# Tuning an antibody Fv against a HicB family antitoxin

The starting design is an antibody Fv that lies across strands, loops and a helix of its target, a type II toxin-antitoxin system HicB family antitoxin from Chloroflexota, or possibly one domain of it. All structures here are computed, so every effect on binding is a prediction rather than a measurement.

Target: MTRYRLPIEIQFLEEGYYLATSPALPGFLVQAETVEEVLRLAPGVAQRLIEAMREKGVPLPQALQSIEPPFHAELLVPV

Starting Fv: VH: QVQLVESGPGRVKPSQTLSLTCTVSGDSVSNNEYSWNWIRQPAGKELEWIGRIFPTGSTKYNPSLKSRVTISVDRSKNEFSLTLNSVTAADTAVYFCGRHAVLSRETYWGQGTLVTVSS VL: AIQMTQSPSTLSASVGDRVTITCRASQDVKKLLAWYQQKPGKAPKLLIYDASKLHSGVPTRFSGSGSGTEFTLTISSLQPDDFASYYCQQSRGVWTFGRGTKVEIK

Backbone model:
Amino acid sequence: MTRYRLPIEIQFLEEGYYLATSPALPGFLVQAETVEEVLRLAPGVAQRLIEAMREKGVPLPQALQSIEPPFHAELLVPV
Amino acid sequence: QVQLVESGPGRVKPSQTLSLTCTVSGDSVSNNEYSWNWIRQPAGKELEWIGRIFPTGSTKYNPSLKSRVTISVDRSKNEFSLTLNSVTAADTAVYFCGRHAVLSRETYWGQGTLVTVSS
Amino acid sequence: AIQMTQSPSTLSASVGDRVTITCRASQDVKKLLAWYQQKPGKAPKLLIYDASKLHSGVPTRFSGSGSGTEFTLTISSLQPDDFASYYCQQSRGVWTFGRGTKVEIK
Repeated sequence: MTRYRLPIEIQFLEEGYYLATSPALPGFLVQAETVEEVLRLAPGVAQRLIEAMREKGVPLPQALQSIEPPFHAELLVPV
Repeated sequence: QVQLVESGPGRVKPSQTLSLTCTVSGDSVSNNEYSWNWIRQPAGKELEWIGRIFPTGSTKYNPSLKSRVTISVDRSKNEFSLTLNSVTAADTAVYFCGRHAVLSRETYWGQGTLVTVSS
Repeated sequence: AIQMTQSPSTLSASVGDRVTITCRASQDVKKLLAWYQQKPGKAPKLLIYDASKLHSGVPTRFSGSGSGTEFTLTISSLQPDDFASYYCQQSRGVWTFGRGTKVEIK
């Protein structure tokens, strides 16, 4: 299984919902009412986009780095 | 060249469920650039936003209708739909579907379909 | 919900007149405001989005201005095709619309 590092930015839009984008994956967009929902949806949206690019023969962006263990991650922890 | 076409029954009896479908061509309901919206207009009255769905299934509804409304997407048919329960004469309106661009903030409207609630 | 107060409700004008329609929001909507034209039996047609941006294919005699709570739609020289109803719409959260302005021939 190949894994990619996907950096994302999550903004609260003036329209009153959250939007995730990625500098490493143009076309990656996830909208939801909460940050938690954005984070839950983001892996699936990214996976489907990457799969579609491969099926159409579109090269993946170079900024999208494949990674191997050990992995490093950060969590958003609400309290 | 996106096209949105509303379809459903022209008449619904009081207390029944109104069901409408918006068929999308020239674009995909799975395109994350857009939200998919329902709007209605009673005769001689103001336009009323019913709600929206994002391609991922995330919804938001007008609080005045939230207890009665469901919006869903059918990716295989490239459609999205509206269900409104327990209708009354106040629900008689022209119903429009709309595609809203999240980033550019432009909305494209279907032509609308009249739904009459009567005995 | 954010209320949109639109004025005037009806406006009588002649071809060539400058027409101004105003829309007031009960809360700050930033620039999240659109203007629509609607003729009887037709869907609303987008004229202006983001308060001041002209939608593709809309004549340049239409313009929009404002931000926050006060917005205007201006038709610099009214044409026969411009006799219609006009609506403002805000998109900050739950969308709401003005009650409309009917522009009639004088």

Numbering runs sequentially along each chain. Antibody residues carry VH or VL, and all others belong to the target.

At the center, VH Phe54 and VH Val102 rest on the strand residues Tyr17 and Gln31, while VH Asn32 touches Leu29. VH Arg52 and VH Lys60 form salt bridges with Glu33, and VH Thr56 and VH Ser58 reach the helix. The acidic loop bearing Glu14 and Glu15 meets VL and VH Arg105.

Each step mutates the parent sequence, the best design so far, and is judged against it.

## The acidic loops and their partners

What happens with VH p.Lys60His + VL p.Arg92Glu? The pair is expected to reduce affinity sharply. VH Lys60 has a salt bridge with Glu33, VL Arg92 grazes Glu14 and Glu15, and the variant cannot be placed reliably. Removing two positive charges and adding a negative one probably suits this acidic surface poorly.

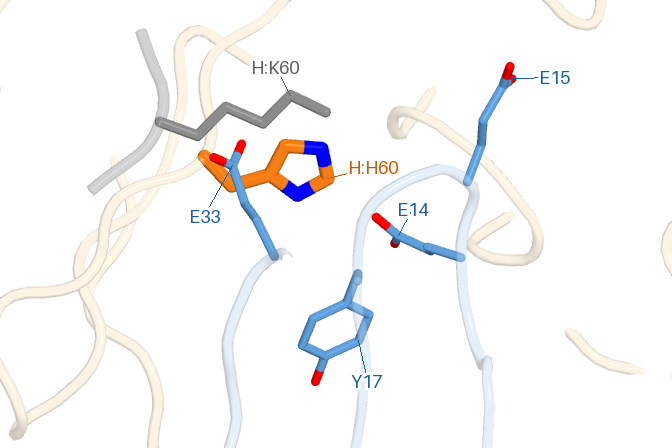
VH p.Lys60His near Glu14, Glu15, Tyr17 and Glu33, with the old side chain gray, the new one orange and target residues blue. Here and below, any dashes link polar atoms that lie close in one sampled model; the text follows the consensus of the predictions, so the two can differ.

How does VL p.Leu32Ile + VL p.Gly93Asn fare? It is predicted to bind more weakly. In the parent, VL Leu32 lies against Glu14 and Glu15, and VL Gly93 hydrogen-bonds to Glu15, backbone to backbone. The variant's position is uncertain, but earlier branching or the loss of glycine's flexibility could disturb that fit.

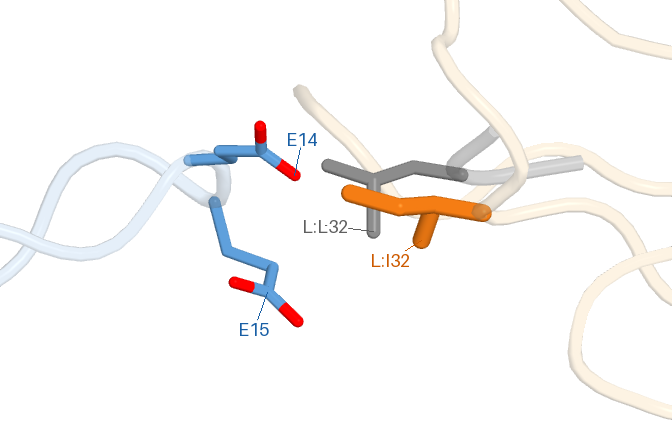
VL p.Leu32Ile beside Glu14 and Glu15.

And VH p.Asn32Ser + VH p.Arg105Leu? The predicted effect is negative, and no dependable binding mode emerges. Serine offers less surface to Leu29 than VH Asn32, whose backbone also bonds to Gln31. Leucine cannot replace the salt bridge from VH Arg105 to Glu15.

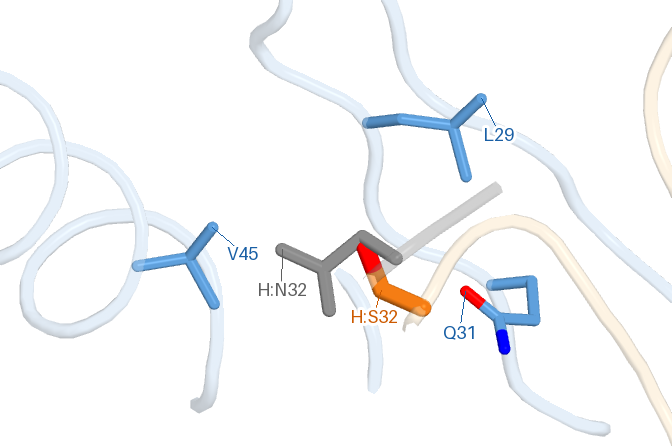
VH p.Asn32Ser with Leu29, Gln31 and Val45.

## The strand face and neighboring helix

What does VH p.Phe54Gln + VH p.Leu103Lys do? It is predicted to diminish binding greatly, and the complex is poorly defined. The aromatic ring covering Tyr17 and Gln31 goes, and a charge arrives where VH Leu103 brushes Leu19. Either change could be costly.

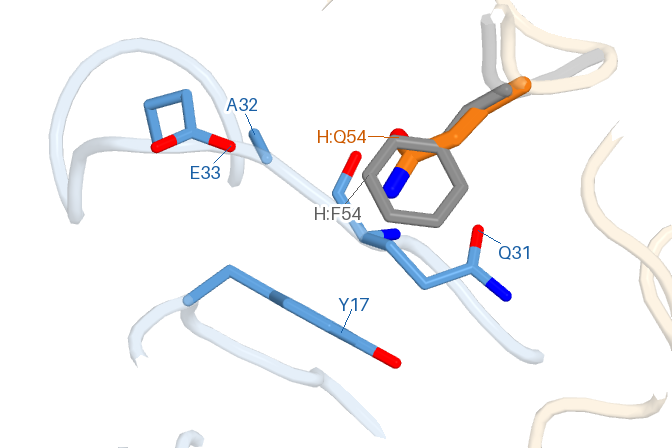
VH p.Phe54Gln laid onto the parent's pose, near Tyr17, Gln31, Ala32 and Glu33.

Does VH p.Tyr34Trp matter? It is expected to enhance affinity, and it enters the parent sequence. Neither ring makes steady contact with the target, so contacts do not explain the gain. The larger indole may support the surrounding loops.

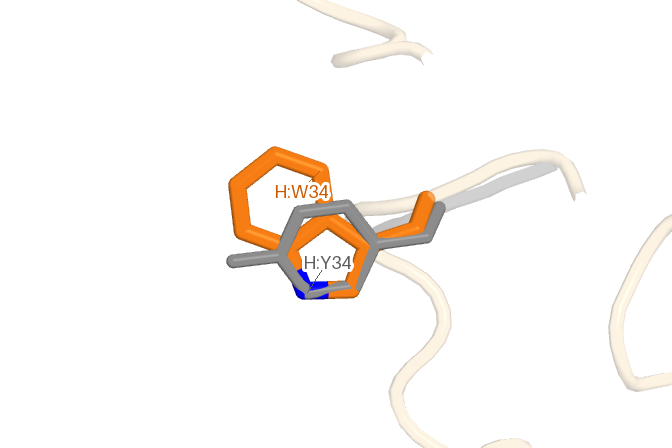
VH p.Tyr34Trp, with no target residue close enough to draw.

What about VH p.Pro55Lys + VH p.Ser58Asp? The predicted effect is strongly negative, with no trustworthy placement. VH Pro55 only skims Gln31 but may shape CDR-H2. VH Ser58 hydrogen-bonds to Glu37, which would likely repel an aspartate.

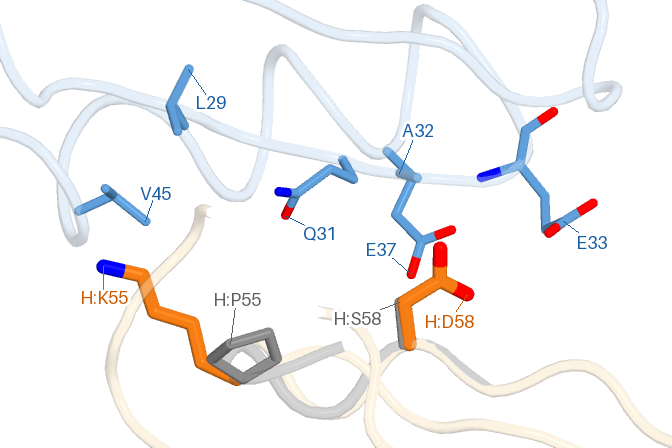
VH p.Pro55Lys + VH p.Ser58Asp laid onto the parent's pose, near Gln31, Glu33 and Glu37.

Where does VH p.Thr56Asn + VL p.Lys30Leu lead? This variant is predicted to bind far more weakly, and its orientation is unresolved. VH Thr56 sits on Leu41, a poor partner for a more polar amide, while VL Lys30 lies along Glu14, where leucine offers no complementary charge. Both mismatches may contribute.

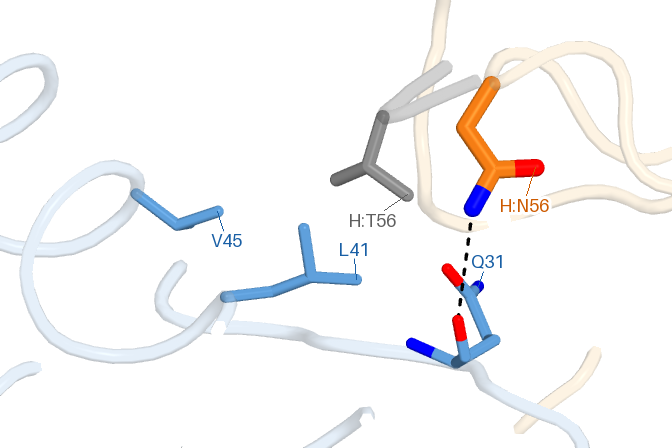
VH p.Thr56Asn with Gln31, Leu41 and Val45.

What follows from VH p.Phe54Tyr? The added hydroxyl is expected to reduce affinity. The ring keeps Gln31 but leaves Tyr17. VH Val102 also loses Tyr17, and the salt bridge from VH Arg52 to Glu33 breaks, suggesting that the hydroxyl shifts the interface.

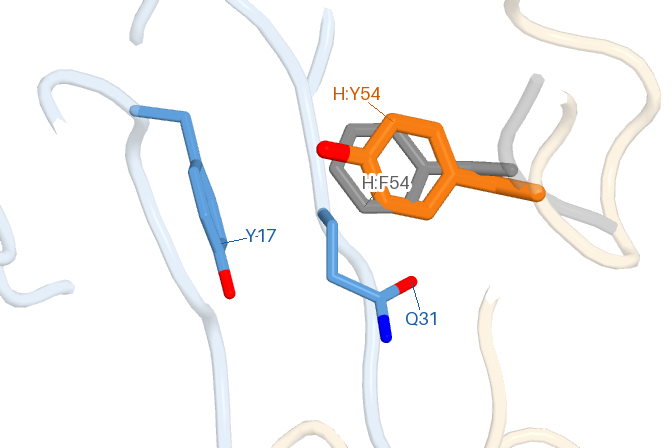
VH p.Phe54Tyr beside Tyr17 and Gln31.

How about VH p.Phe54Trp + VL p.Lys30Arg? The combination is predicted to diminish binding severely. Yet tryptophan still covers Tyr17 and Gln31, and arginine adds a salt bridge to the existing contact with Glu14. These contacts leave the drop unexplained.

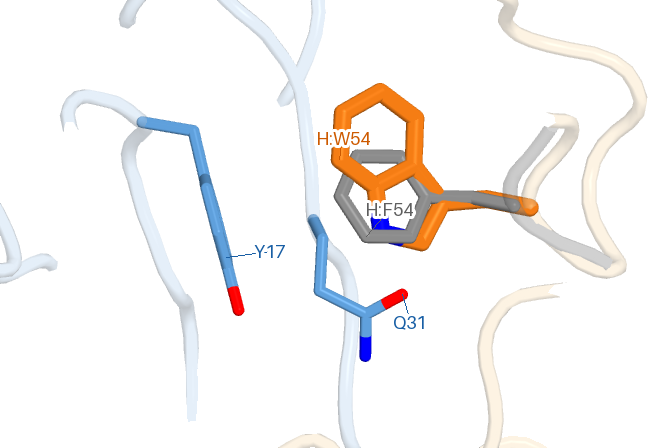
VH p.Phe54Trp beside Tyr17 and Gln31.

## The CDR3 loops at Glu14 and Glu15

What comes of VL p.Arg92Gly? The predicted effect is large and negative. The arginine has only faint contact with Glu14 and Glu15, and glycine is just as loosely associated with Leu13, Glu14, Tyr17 and Gln31. The changed neighbors suggest a shifted pose, perhaps through lost charge attraction or a floppier loop.

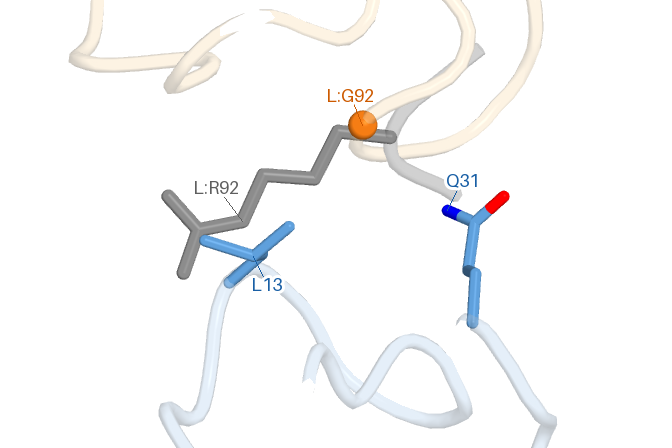
VL p.Arg92Gly near Leu13 and Gln31, with the old binder laid onto the new pose.

What is the effect of VH p.His100Arg + VH p.Arg105Lys? It is expected to reduce affinity substantially. Both positions leave Glu15 for Glu14: VH Arg100 trades histidine's hydrogen bond for a salt bridge, and VH Lys105 lies alongside the glutamate. VH Arg52 and VL Ser91 gain bonds to this loop, but VH Ser58 loses Glu37, VH Lys60 its packing on Glu33, and VH Val102 Tyr17. The new bonds apparently cost too much elsewhere.

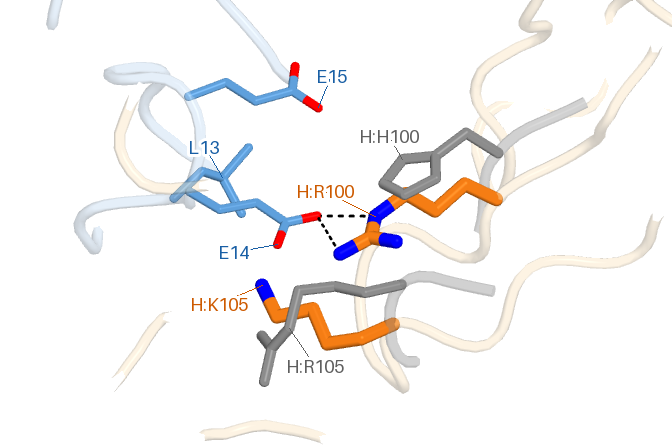
VH p.His100Arg + VH p.Arg105Lys with Leu13, Glu14 and Glu15.

## Around Gln31 and Tyr17

How does VH p.Phe54Trp + VH p.Ser58Asn compare? It is predicted to boost binding, and both mutations are carried forward. Tryptophan keeps Tyr17 and Gln31 covered and adds a hydrogen bond to Gln31. Asparagine bonds to the Gln31 backbone in place of serine's link to Glu37, and VH Lys60 gains Tyr17.

That seems to outweigh three further losses: VH Asn32's bond to Gln31, VH Arg52's bridge to Glu33 and VH Val102's contact with Tyr17. Since the same tryptophan fares badly alongside VL Arg30, the credit stays with the pair.

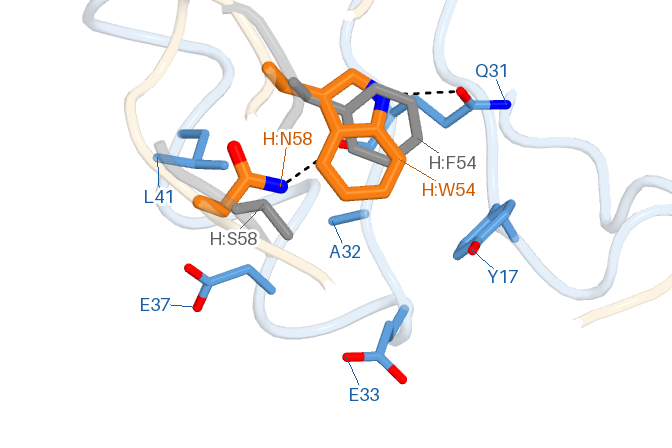
VH p.Phe54Trp + VH p.Ser58Asn with Tyr17, Gln31, Glu33 and Glu37.

What does VH p.Leu103Tyr + VL p.Gly93Lys bring? Binding is predicted to be much weaker, with no convincing pose. VH Leu103 now rests on Leu29, while VL Gly93 holds the Glu15 backbone. Either longer side chain may crowd its site.

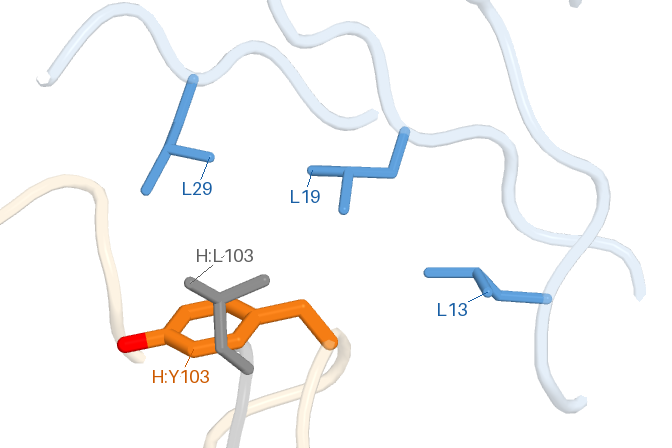
VH p.Leu103Tyr among Leu13, Leu19 and Leu29.

And VL p.Arg92Tyr + VL p.Gly93Tyr? The predicted effect is heavily negative, and the binding mode is unclear. Two bulky rings replace a positive charge near Glu14 and Glu15 and the glycine bonded to Glu15, plausibly obstructing a close approach.

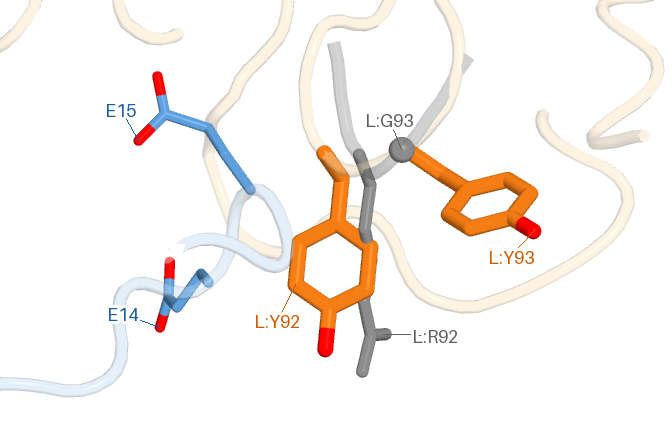
VL p.Arg92Tyr + VL p.Gly93Tyr laid onto the parent's pose, beside Glu14 and Glu15.

What results from VH p.Asn32Gly + VH p.Trp54Phe? It is expected to reduce affinity. Glycine gives up Leu29 but makes a backbone bond to Gln31, while phenylalanine keeps the packing without tryptophan's hydrogen bond. VH Leu103 gains Leu19, but VH Asn58 loses its bond to Gln31, and VH Lys60 loses both Tyr17 and its bridge to Glu33. CDR-H2 appears to loosen as a whole.

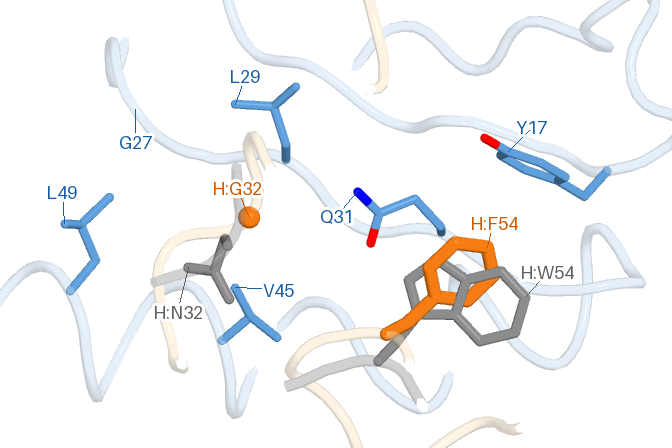
VH p.Asn32Gly + VH p.Trp54Phe with Tyr17, Leu29 and Gln31.

What does VH p.Arg52Asn change? It is predicted to diminish binding drastically. The arginine by now only brushes Tyr17 and Gln31, and asparagine has no lasting contact. The salt bridge from VH Lys60 to Glu33 also disappears, so arginine may be organizing its neighbors as well as supplying charge.

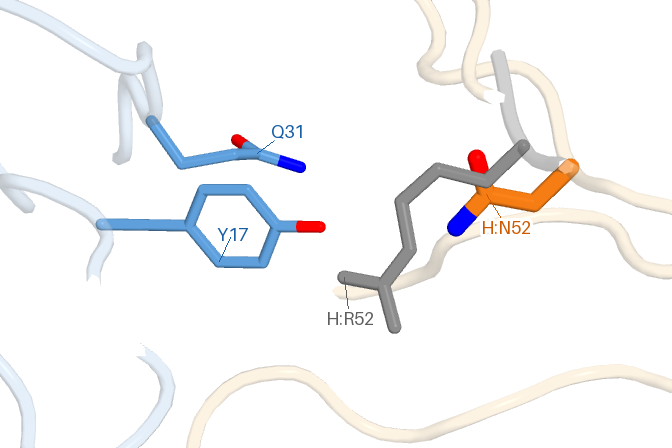
VH p.Arg52Asn near Tyr17 and Gln31.

How does VH p.Ala101Ser + VL p.Gly93Pro turn out? This variant is predicted to bind more tightly and becomes the parent sequence. VH position 101 stays clear of the target before and after. Proline exchanges the backbone bond to Glu15 for packing on Tyr17, and VL Arg92 settles against Glu14.

Meanwhile, VH Lys60 leaves Tyr17, VH Arg105 stops packing on Glu15, and framework VH Arg75 nears the like-charged Arg48. A compact, rigid proline may preshape CDR-L3, though the serine could also contribute.

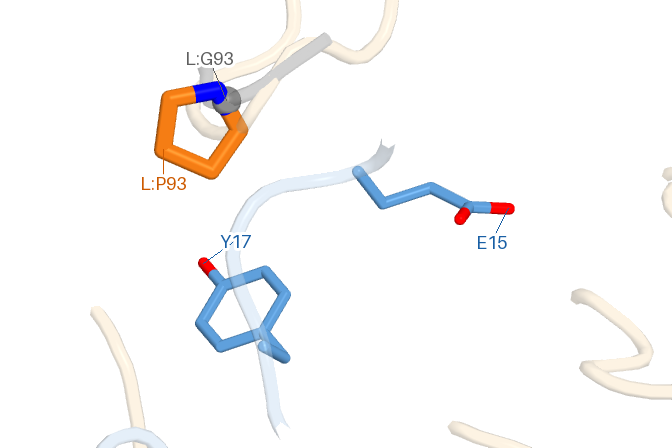
VL p.Gly93Pro with Glu15 and Tyr17.

What about VH p.Asn32Gln + VH p.Lys60Thr? The predicted effect is negative. Glutamine keeps Leu29 and Gln31 and reaches Val45, but drops asparagine's hydrogen bond to the Gly27 backbone. Threonine still touches Glu33, with a hydrogen bond replacing the salt bridge. VH Arg75 moves away from Arg48, evidently without compensating.

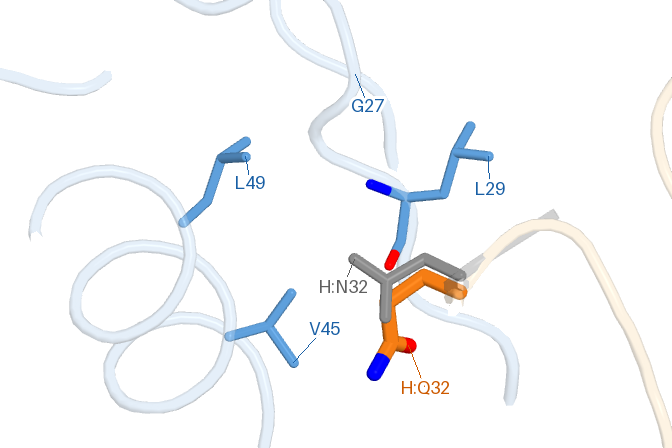
VH p.Asn32Gln with Gly27, Leu29, Val45 and Leu49.

## The whole interface

The best design carries VH p.Tyr34Trp + VH p.Phe54Trp + VH p.Ser58Asn + VH p.Ala101Ser + VL p.Gly93Pro. It is predicted to bind far more tightly than the start, with a confidently modeled interface.

Its sequence: VH: QVQLVESGPGRVKPSQTLSLTCTVSGDSVSNNEWSWNWIRQPAGKELEWIGRIWPTGNTKYNPSLKSRVTISVDRSKNEFSLTLNSVTAADTAVYFCGRHSVLSRETYWGQGTLVTVSS VL: AIQMTQSPSTLSASVGDRVTITCRASQDVKKLLAWYQQKPGKAPKLLIYDASKLHSGVPTRFSGSGSGTEFTLTISSLQPDDFASYYCQQSRPVWTFGRGTKVEIK

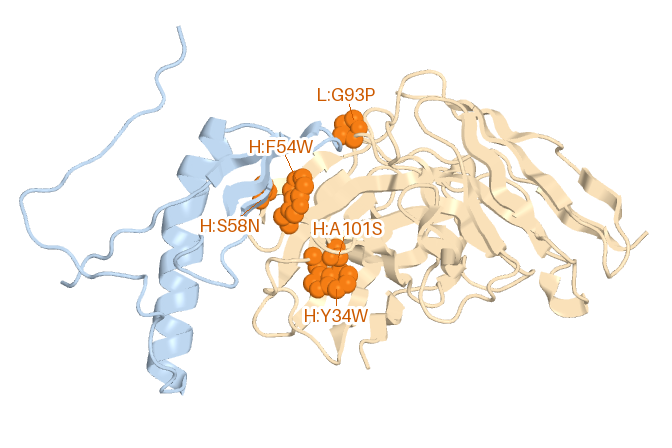
The final complex, with the target pale blue, the binder pale orange and side chains that differ from the start as orange spheres.

The predictions favor a center built on Tyr17 and Gln31, with VH Trp54 packing and hydrogen-bonding, VH Asn58 binding the strand backbone, and compact VL Pro93 against Tyr17. Around it, they favor the short amide of VH Asn32 near Gly27 and Leu29, and modest packing side chains: VH Thr56 on Leu41, VH Val102 on Leu19, VH Leu103 on Leu29 and VL Leu32 on the acidic loop. VH Trp34 is favored without steady target contact.

Positive charge is preferred at the acidic loops, with VH Lys60 at Glu33 and VH Arg105, VL Lys30 and VL Arg92 around Glu14 and Glu15. Single mutations argue most directly for keeping VH Arg52 and VL Arg92 and avoiding tyrosine at VH position 54. Less certainly, since they come from pairs, the predictions disfavor acids facing the glutamates, long or bulky side chains at VL position 93, and extra salt bridges gained at the expense of the central fit.